Antibody swaps against the autoproteolytic subunit of bacterial translesion DNA polymerase V

Target sequence: MGHAQAVPLFASFVRAGFPSPAEDYIEGSLDLNRHLIRHPAATFIVRVEGESMTGAGIFPGDLLVVDRSVEPRDGHVVIAAVGGELTVKRLRGRPGAWRLVAEHPDFPPIVLDGDADDPSAAVWGVVTSAVRRLAGGG

Starting antibody Fv: VH: QVQLVQSGAEVKKPGASVKVSCKGSGYTFTDSFMHWVRQAPGQRLEWIGEIFPESGASRYNQKFKGRVTLTVDISASTAYMELSSLRSEDTAVYYCARTSPDVYAADIWGQGTLVTVSS VL: DVVMTQSPLSLPVTPGEPASISCRSSQSFVELLQVSFLNWYLQKPGQSPQLLIYGVSYRASGVPDRFSGSGSGTDFTLKISRVEAEDVGVYYCMQNLFYPYTFGQGTKVEIK

Computed backbone of the complex, before any changes:
Amino acid sequence: MGHAQAVPLFASFVRAGFPSPAEDYIEGSLDLNRHLIRHPAATFIVRVEGESMTGAGIFPGDLLVVDRSVEPRDGHVVIAAVGGELTVKRLRGRPGAWRLVAEHPDFPPIVLDGDADDPSAAVWGVVTSAVRRLAGGG
Amino acid sequence: QVQLVQSGAEVKKPGASVKVSCKGSGYTFTDSFMHWVRQAPGQRLEWIGEIFPESGASRYNQKFKGRVTLTVDISASTAYMELSSLRSEDTAVYYCARTSPDVYAADIWGQGTLVTVSS
Amino acid sequence: DVVMTQSPLSLPVTPGEPASISCRSSQSFVELLQVSFLNWYLQKPGQSPQLLIYGVSYRASGVPDRFSGSGSGTDFTLKISRVEAEDVGVYYCMQNLFYPYTFGQGTKVEIK
Repeated sequence: MGHAQAVPLFASFVRAGFPSPAEDYIEGSLDLNRHLIRHPAATFIVRVEGESMTGAGIFPGDLLVVDRSVEPRDGHVVIAAVGGELTVKRLRGRPGAWRLVAEHPDFPPIVLDGDADDPSAAVWGVVTSAVRRLAGGG
Repeated sequence: QVQLVQSGAEVKKPGASVKVSCKGSGYTFTDSFMHWVRQAPGQRLEWIGEIFPESGASRYNQKFKGRVTLTVDISASTAYMELSSLRSEDTAVYYCARTSPDVYAADIWGQGTLVTVSS
Repeated sequence: DVVMTQSPLSLPVTPGEPASISCRSSQSFVELLQVSFLNWYLQKPGQSPQLLIYGVSYRASGVPDRFSGSGSGTDFTLKISRVEAEDVGVYYCMQNLFYPYTFGQGTKVEIK
């Protein structure tokens, strides 16, 4: 794909009531795919289903940009493969002491200390961005 | 044309280590996962692990964790698999394979490297 | 680990006749963006594996249209509409969603 979808990136947004030339706000142009997708061969876009992820600020219909080339680290939101399902978790801890923290109040954290599996093996990929459509119905 | 060319056959004693190389050509080496897969005589294919060359991000089959290390030399477009503490059951043909970004499956495989572990 | 179970393990065929290979997974796959992570490989005698089918049903480049894949959930099928002599070898199903990635036992297709 070429540069068909580069659009202006504005440096700031002026609040209503302040006149300003439009050129003062144009920082350059932005191809959103190139901005959000650093490693296309390792990146997937996953559509969120259901409401189980709302505790992480992730809602039904959101698109998650998941980069499988990023090394998982403490504090990352990750897609974890647990119980035959892919689910959103927050990776917490340090080398040798990792946990997958549920992003939904109805689910307990997954403690990996007593698990034979490598914590890295449970992480399918790192969520780098979420994209939500806000404009009407559909 | 896209090719993966592996290093030659090796004979090792139990307890030794082996390092197999896999040189890629005809594609952008840094933009594709490299996988390692082995096949013991008469057995199914067995996934060992993967590495993304640009970032070094790696995942290993837990069966081999602690004994296997995947590395890359980007300037040489070459991936390496090192397996330590060899046992007789590690006798196998070892393959490298890259994942196509368009297909999300390993579509190009190396020719295989026979590693024989015997006392 | 996800166990992939193929049937039959040996499949003698007559050239020109259809063939069918079944693969069952121990876990159901989540479809991501209309793609299931179930693939089929052929390993011809003395050769490296070659990709035939990816994402359940999509033929890899250069694969003849006599090969087709289907299935969902835990049950998947590879069909060869008319077997050719060049189709002999061992066929593997493979899942690449859950770590570790796993292969079926293989189905040896040979001319009877």

The site on this polymerase subunit combines loops bearing His39, Arg68 and Ser69 with hydrophobic strand residues, including Phe44, Leu86 and Trp124. Numbering is sequential along each chain. All structures are predicted, and each effect comes from a computed assessment of the interface, not a measurement. Each trial is compared with the parent sequence, the best design so far.

Trial 1. What follows from heavy-chain p.Ala57Gln with light-chain p.Ser28Tyr and p.Leu32Ile?

Result: The swaps are predicted to be tolerated without gain, so the parent sequence stays. Gln57 reaches beyond target Ser69 to Val70, Ile32 loses target Val46, and Tyr28, like serine, only grazes target Gly84.

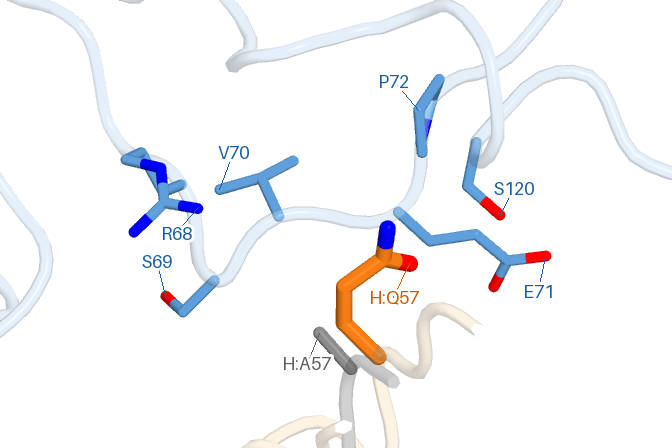
Heavy-chain p.Ala57Gln near target Ser69 and Val70, with the old side chain gray, the new orange and target residues blue. Each close-up shows one of several predicted models, with close polar atoms joined by dashes; the text follows the consensus of the predictions, so the two can differ.

Trial 2. How do light-chain p.Leu32Asp, p.Leu33Glu and p.Tyr99Trp fare?

Result: The modelled interaction is about the same, and nothing is kept. The acids give up the leucines' contacts with target Ile45, Val46, Leu86 and Trp124. Trp99 trades a hydrogen bond to target Arg68 for packing against Arg68, Val123 and Trp124, which may compensate.

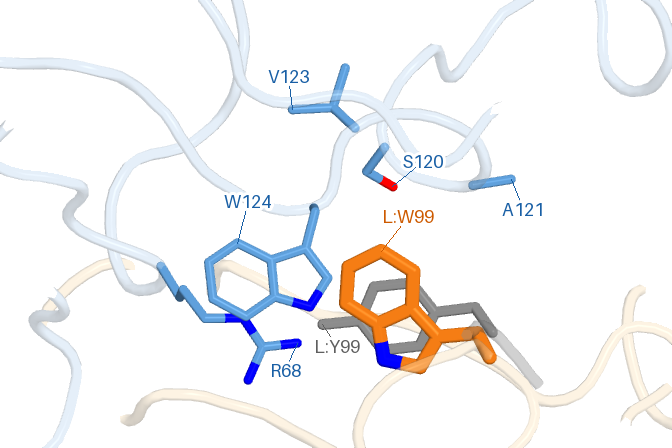
Light-chain p.Tyr99Trp with target Arg68, Val123 and Trp124.

Trial 3. What about heavy-chain p.Ser32Ile and p.Ser55Asn with light-chain p.Phe37Gly?

Result: The variant is predicted to bind much more weakly and is dropped. Ser55 had hydrogen-bonded to the target's Ser69 backbone, and Phe37 lay against target Phe44. Losing that aromatic pairing may matter, but the variant cannot be placed reliably.

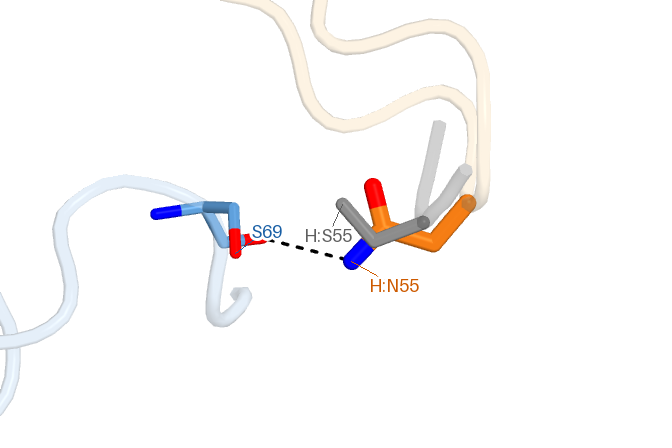
Heavy-chain p.Ser55Asn beside target Ser69.

Trial 4. What do heavy-chain p.Glu50Arg, p.Glu54Arg and p.Arg59Phe do alongside light-chain p.Tyr101Ser?

Result: They are computed to be highly unfavorable and are discarded. In the parent sequence, Glu50 and Glu54 form salt bridges with target Arg68 and Arg38 respectively, while Arg59 and Tyr101 hydrogen-bond to Arg68. The new geometry is uncertain, but arginines facing arginines plausibly repel.

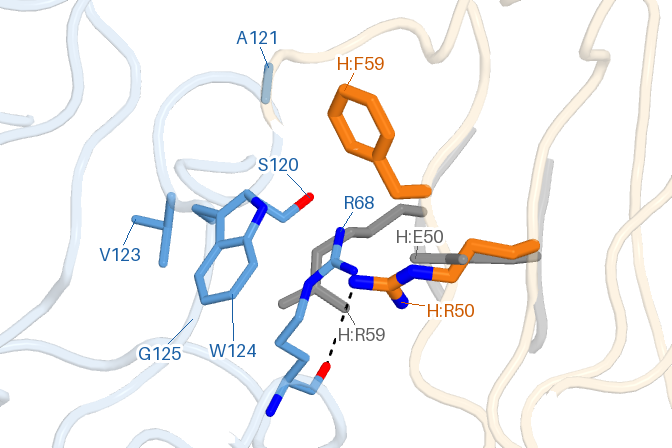
Heavy-chain p.Arg59Phe and p.Glu50Arg near target Arg68 and Trp124.

Trial 5. How do heavy-chain p.Glu54Asp, p.Ser55Thr and p.Tyr104Asp fare with light-chain p.Leu32Glu?

Result: The modelled interaction gets weaker, so the parent sequence stands. Acids replace Tyr104, which contacted target Phe44 and Arg68, and Leu32, which met target Val46, Leu86 and Trp124. Charge beside Phe44 may be costly, though no dependable structure emerges.

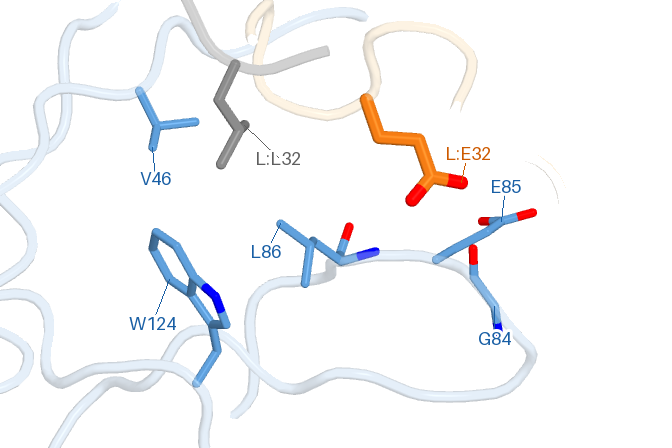
Light-chain p.Leu32Glu, laid onto the parent's pose, near target Val46, Leu86 and Trp124.

Trial 6. What comes of heavy-chain p.Phe33Gln with light-chain p.Leu32Ile, p.Leu33Val and p.Tyr99Glu?

Result: Predicted binding hardly changes, and the swaps are left behind. Glu99 forms a salt bridge with target Arg68, and Gln33 exchanges ring packing for a bond to the target's Ala41 backbone. Lost hydrogen bonds to target His39 and Ser69 may offset these gains.

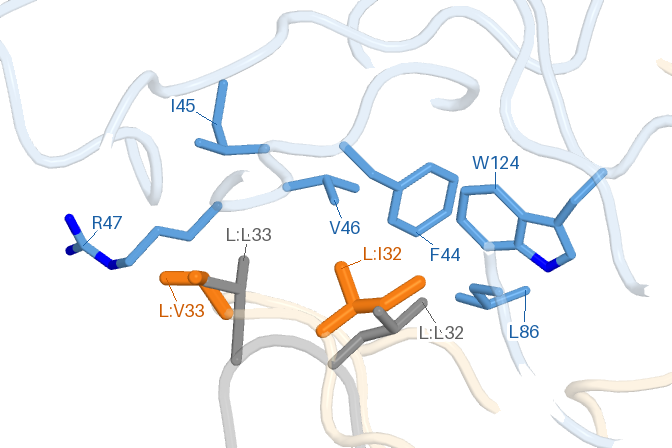
Light-chain p.Leu32Ile and p.Leu33Val with target Ile45, Val46 and Leu86.

Trial 7. What is the effect of heavy-chain p.Ser55Thr, p.Ala57His and p.Tyr104Asn?

Result: This design is predicted to bind more tightly and becomes the parent sequence. Where alanine met only target Ser69, His57 lies along Ser69, Val70, Glu71 and Pro72. Thr55 keeps serine's backbone hydrogen bond and adds packing on Ser69. Asn104 retains target Phe44 but loses Arg68, a cost that broader loop coverage may outweigh.

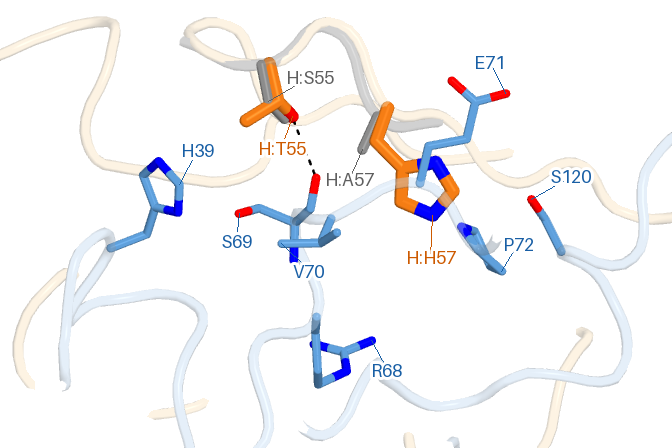
Heavy-chain p.Ala57His and p.Ser55Thr along target Ser69 to Pro72.

Trial 8. What happens with heavy-chain p.Asp31Ile, p.Phe52Gln, p.His57Leu and p.Arg59Ile?

Result: The set is predicted to be severely damaging and is rejected. It removes Phe52's ring from target His39, Ala42 and Ser69, and isoleucine cannot reproduce Arg59's hydrogen bonds to the target backbone. Either loss could contribute, but the new contacts are unresolved.

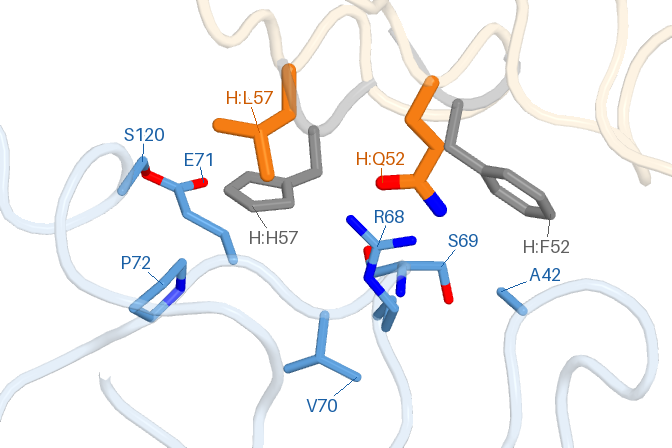
Heavy-chain p.His57Leu and p.Phe52Gln near target Ala42, Ser69 and Glu71.

Trial 9. How about heavy-chain p.Glu50Leu and p.Arg59Gln with light-chain p.Leu97Asp?

Result: The modelled interaction gets much weaker, and nothing carries forward. Leu50 cannot keep the salt bridge to target Arg68, Gln59 has less reach than arginine, and Asp97 puts charge where leucine met target Leu86 and Trp124. Without a reliable pose, these remain possible causes.

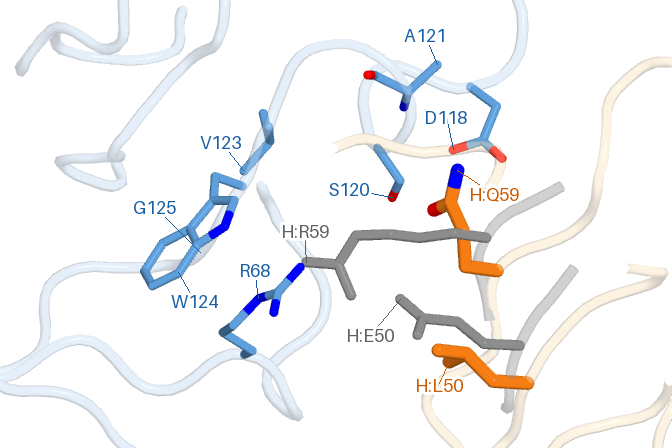
Heavy-chain p.Arg59Gln and p.Glu50Leu with target Arg68, Val123 and Trp124.

Trial 10. What do heavy-chain p.Phe33Tyr, p.Phe52Trp and p.Glu54Gln do with light-chain p.Leu32Val?

Result: The combination is computed to be unfavorable and is set aside. Tyr33 adds hydrogen bonds to the target backbone, Trp52 reaches target Ala41, and Val32 meets target Val46. However, heavy-chain Glu50 loses target Arg68 and Thr55 loses Ser69, suggesting that the larger rings disturb their neighbors.

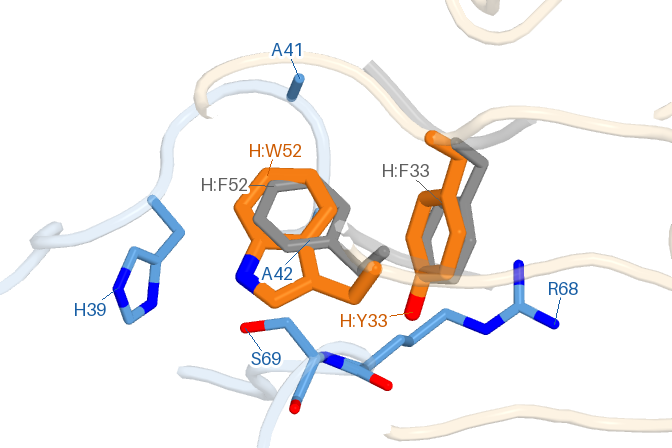
Heavy-chain p.Phe52Trp and p.Phe33Tyr near target His39, Ala42 and Ser69.

Trial 11. What follows from heavy-chain p.His57Phe with light-chain p.Val56Ala and p.Ala60Phe?

Result: Predicted binding holds about level, leaving the parent sequence in place. Phe57 covers the same target loop as histidine, plus Ser120, so a flat ring may be what suits this spot. Neither light-chain position makes lasting target contact.

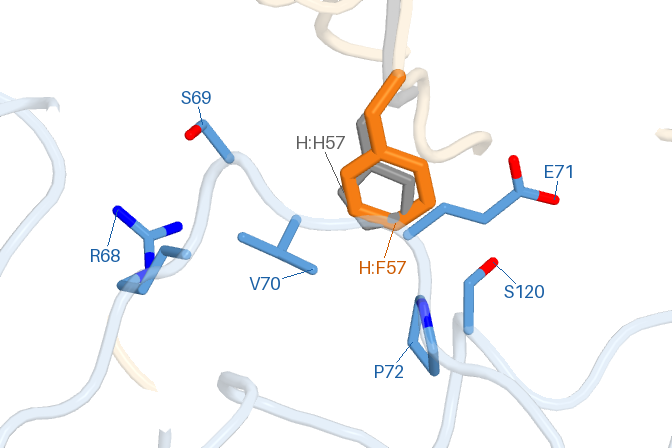
Heavy-chain p.His57Phe with target Ser69 to Pro72 and Ser120.

Trial 12. How do heavy-chain p.Thr30Ala and p.Pro101Ala fare with light-chain p.Leu97Phe and p.Tyr101Phe?

Result: The modelled interaction gets stronger, and all four swaps join the parent sequence. Heavy-chain Ala101 newly touches target Ala41, while Ala30 stays off the interface. Phe97 keeps target Leu86 and gains a backbone hydrogen bond to Trp124. These additions may outweigh the bond to target Arg68 lost with light-chain Tyr101's hydroxyl.

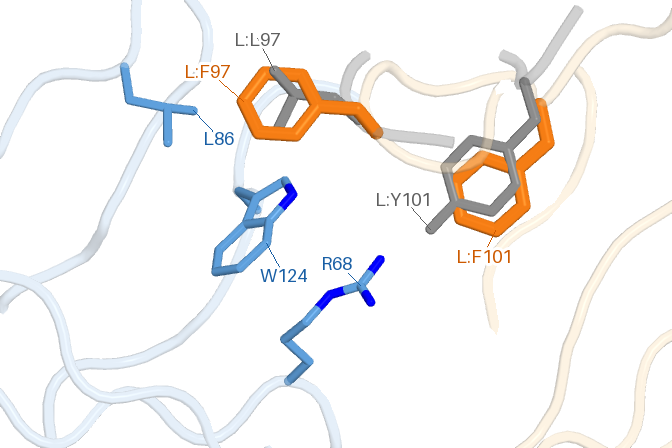
Light-chain p.Leu97Phe and p.Tyr101Phe near target Arg68, Leu86 and Trp124.

Trial 13. What comes of heavy-chain p.Phe52Gln, p.His57Trp, p.Arg59Asp and p.Ala101Ile?

Result: The variant is predicted to bind far more weakly and is dropped. All four positions had touched the target, and no trustworthy arrangement replaces the old one. Aspartate probably suits poorly the target backbone at Arg68, Val123 and Trp124, where arginine donated hydrogen bonds.

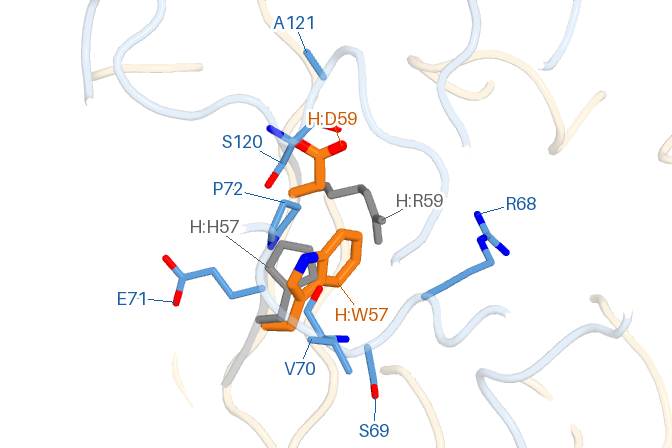
Heavy-chain p.His57Trp and p.Arg59Asp, laid onto the parent's pose, near target Arg68 to Pro72.

Trial 14. What happens with heavy-chain p.Ser32Leu, p.Gly56Arg and p.Thr99Ile plus light-chain p.Gln34Asp?

Result: The swaps are predicted to be advantageous and enter the parent sequence. Leu32 only brushes target Ala41, as serine did, and the other positions make no persistent contact before or after. The contacts do not explain this gain.

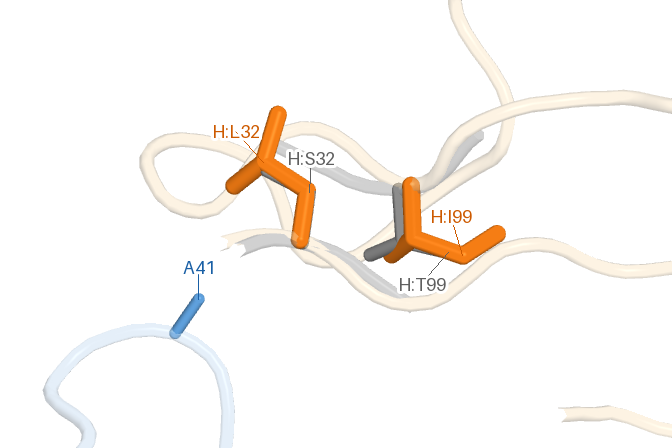
Heavy-chain p.Ser32Leu and p.Thr99Ile with target Ala41.

Trial 15. What about heavy-chain p.His57Leu with light-chain p.Leu33Gly, p.Phe97Leu and p.Phe101Tyr?

Result: Weaker binding is predicted, so the parent sequence remains. Leu57 loses target Val70, Gly33 loses Ile45, and Leu97 loses Leu86 and the backbone bond to Trp124. Tyr101 regains its hydrogen bond to target Arg68, apparently too little to replace the packing.

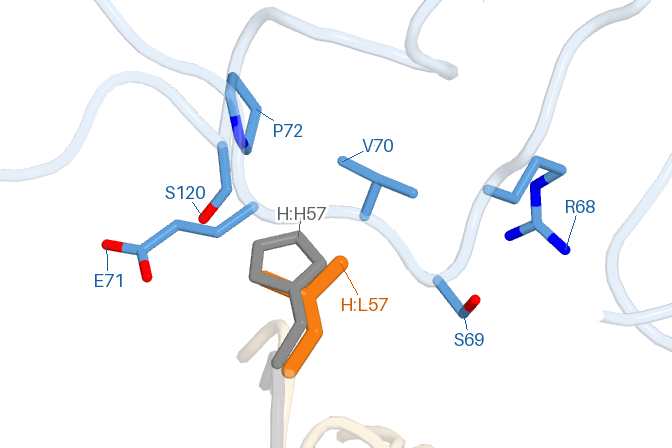
Heavy-chain p.His57Leu beside target Ser69, Val70 and Glu71.

Trial 16. How do heavy-chain p.Phe33Trp, p.Phe52Leu and p.Arg59Ser fare with light-chain p.Leu32Met?

Result: They are computed to be strongly unfavorable and are discarded. Trp33 broadens its contacts, but Leu52 loses target His39 and Ala42, and Ser59 and Met32 fall out of contact. Losing Phe52's packing and Arg59's backbone bonds may dominate.

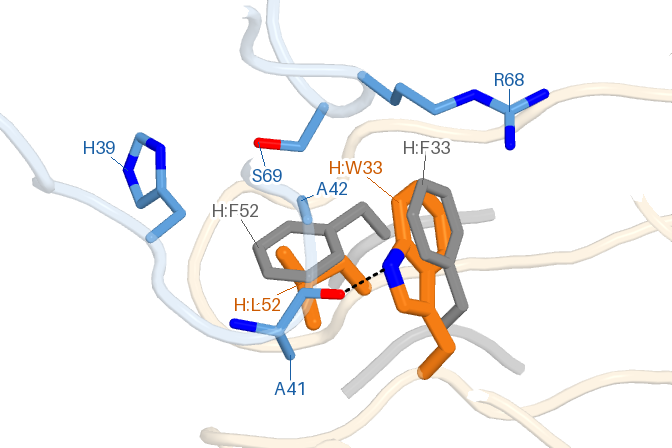
Heavy-chain p.Phe33Trp and p.Phe52Leu near target His39, Ala41, Ala42 and Ser69.

The best design carries the swaps from trials 7, 12 and 14. It is predicted to bind far more tightly than the start, with moderate confidence in its modelled interface.

Final sequence: VH: QVQLVQSGAEVKKPGASVKVSCKGSGYTFADLFMHWVRQAPGQRLEWIGEIFPETRHSRYNQKFKGRVTLTVDISASTAYMELSSLRSEDTAVYYCARISADVNAADIWGQGTLVTVSS VL: DVVMTQSPLSLPVTPGEPASISCRSSQSFVELLDVSFLNWYLQKPGQSPQLLIYGVSYRASGVPDRFSGSGSGTDFTLKISRVEAEDVGVYYCMQNFFYPFTFGQGTKVEIK

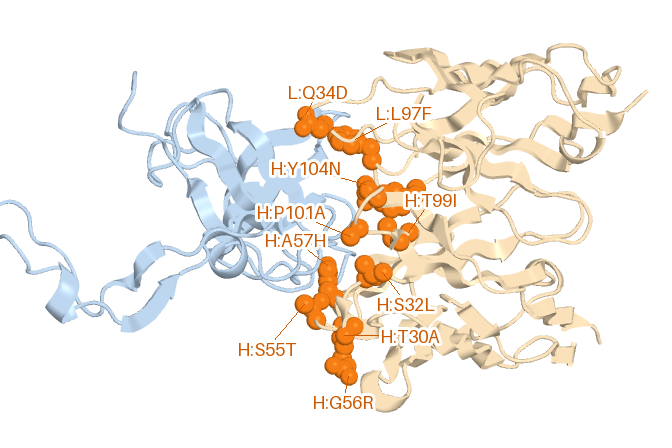
The whole final complex, with the target pale blue, the binder pale orange and side chains that differ from the start as orange spheres.

On the target's loops, the predictions favor heavy-chain Arg59 bonding to the Arg68 and Trp124 backbone, and heavy-chain Phe52 against His39, Ala42 and Ser69. Every set replacing either lowers predicted binding, although no swap is tested alone. They also favor a small hydroxyl side chain at heavy-chain 55 and a histidine or phenylalanine ring at 57, along target Ser69 to Glu71.

On the strands, they favor hydrophobic cover, with light-chain Phe37 on target Phe44 and light-chain Phe97 on target Leu86 and Trp124. Hydrogen bonds to target Arg68 from heavy-chain 104 and light-chain 101 appear dispensable, and light-chain 32 accepts varied side chains. The predictions argue against positive charge facing target Arg38 and Arg68, acids at heavy-chain 104 or light-chain 97, and enlarging heavy-chain 33 and 52 together.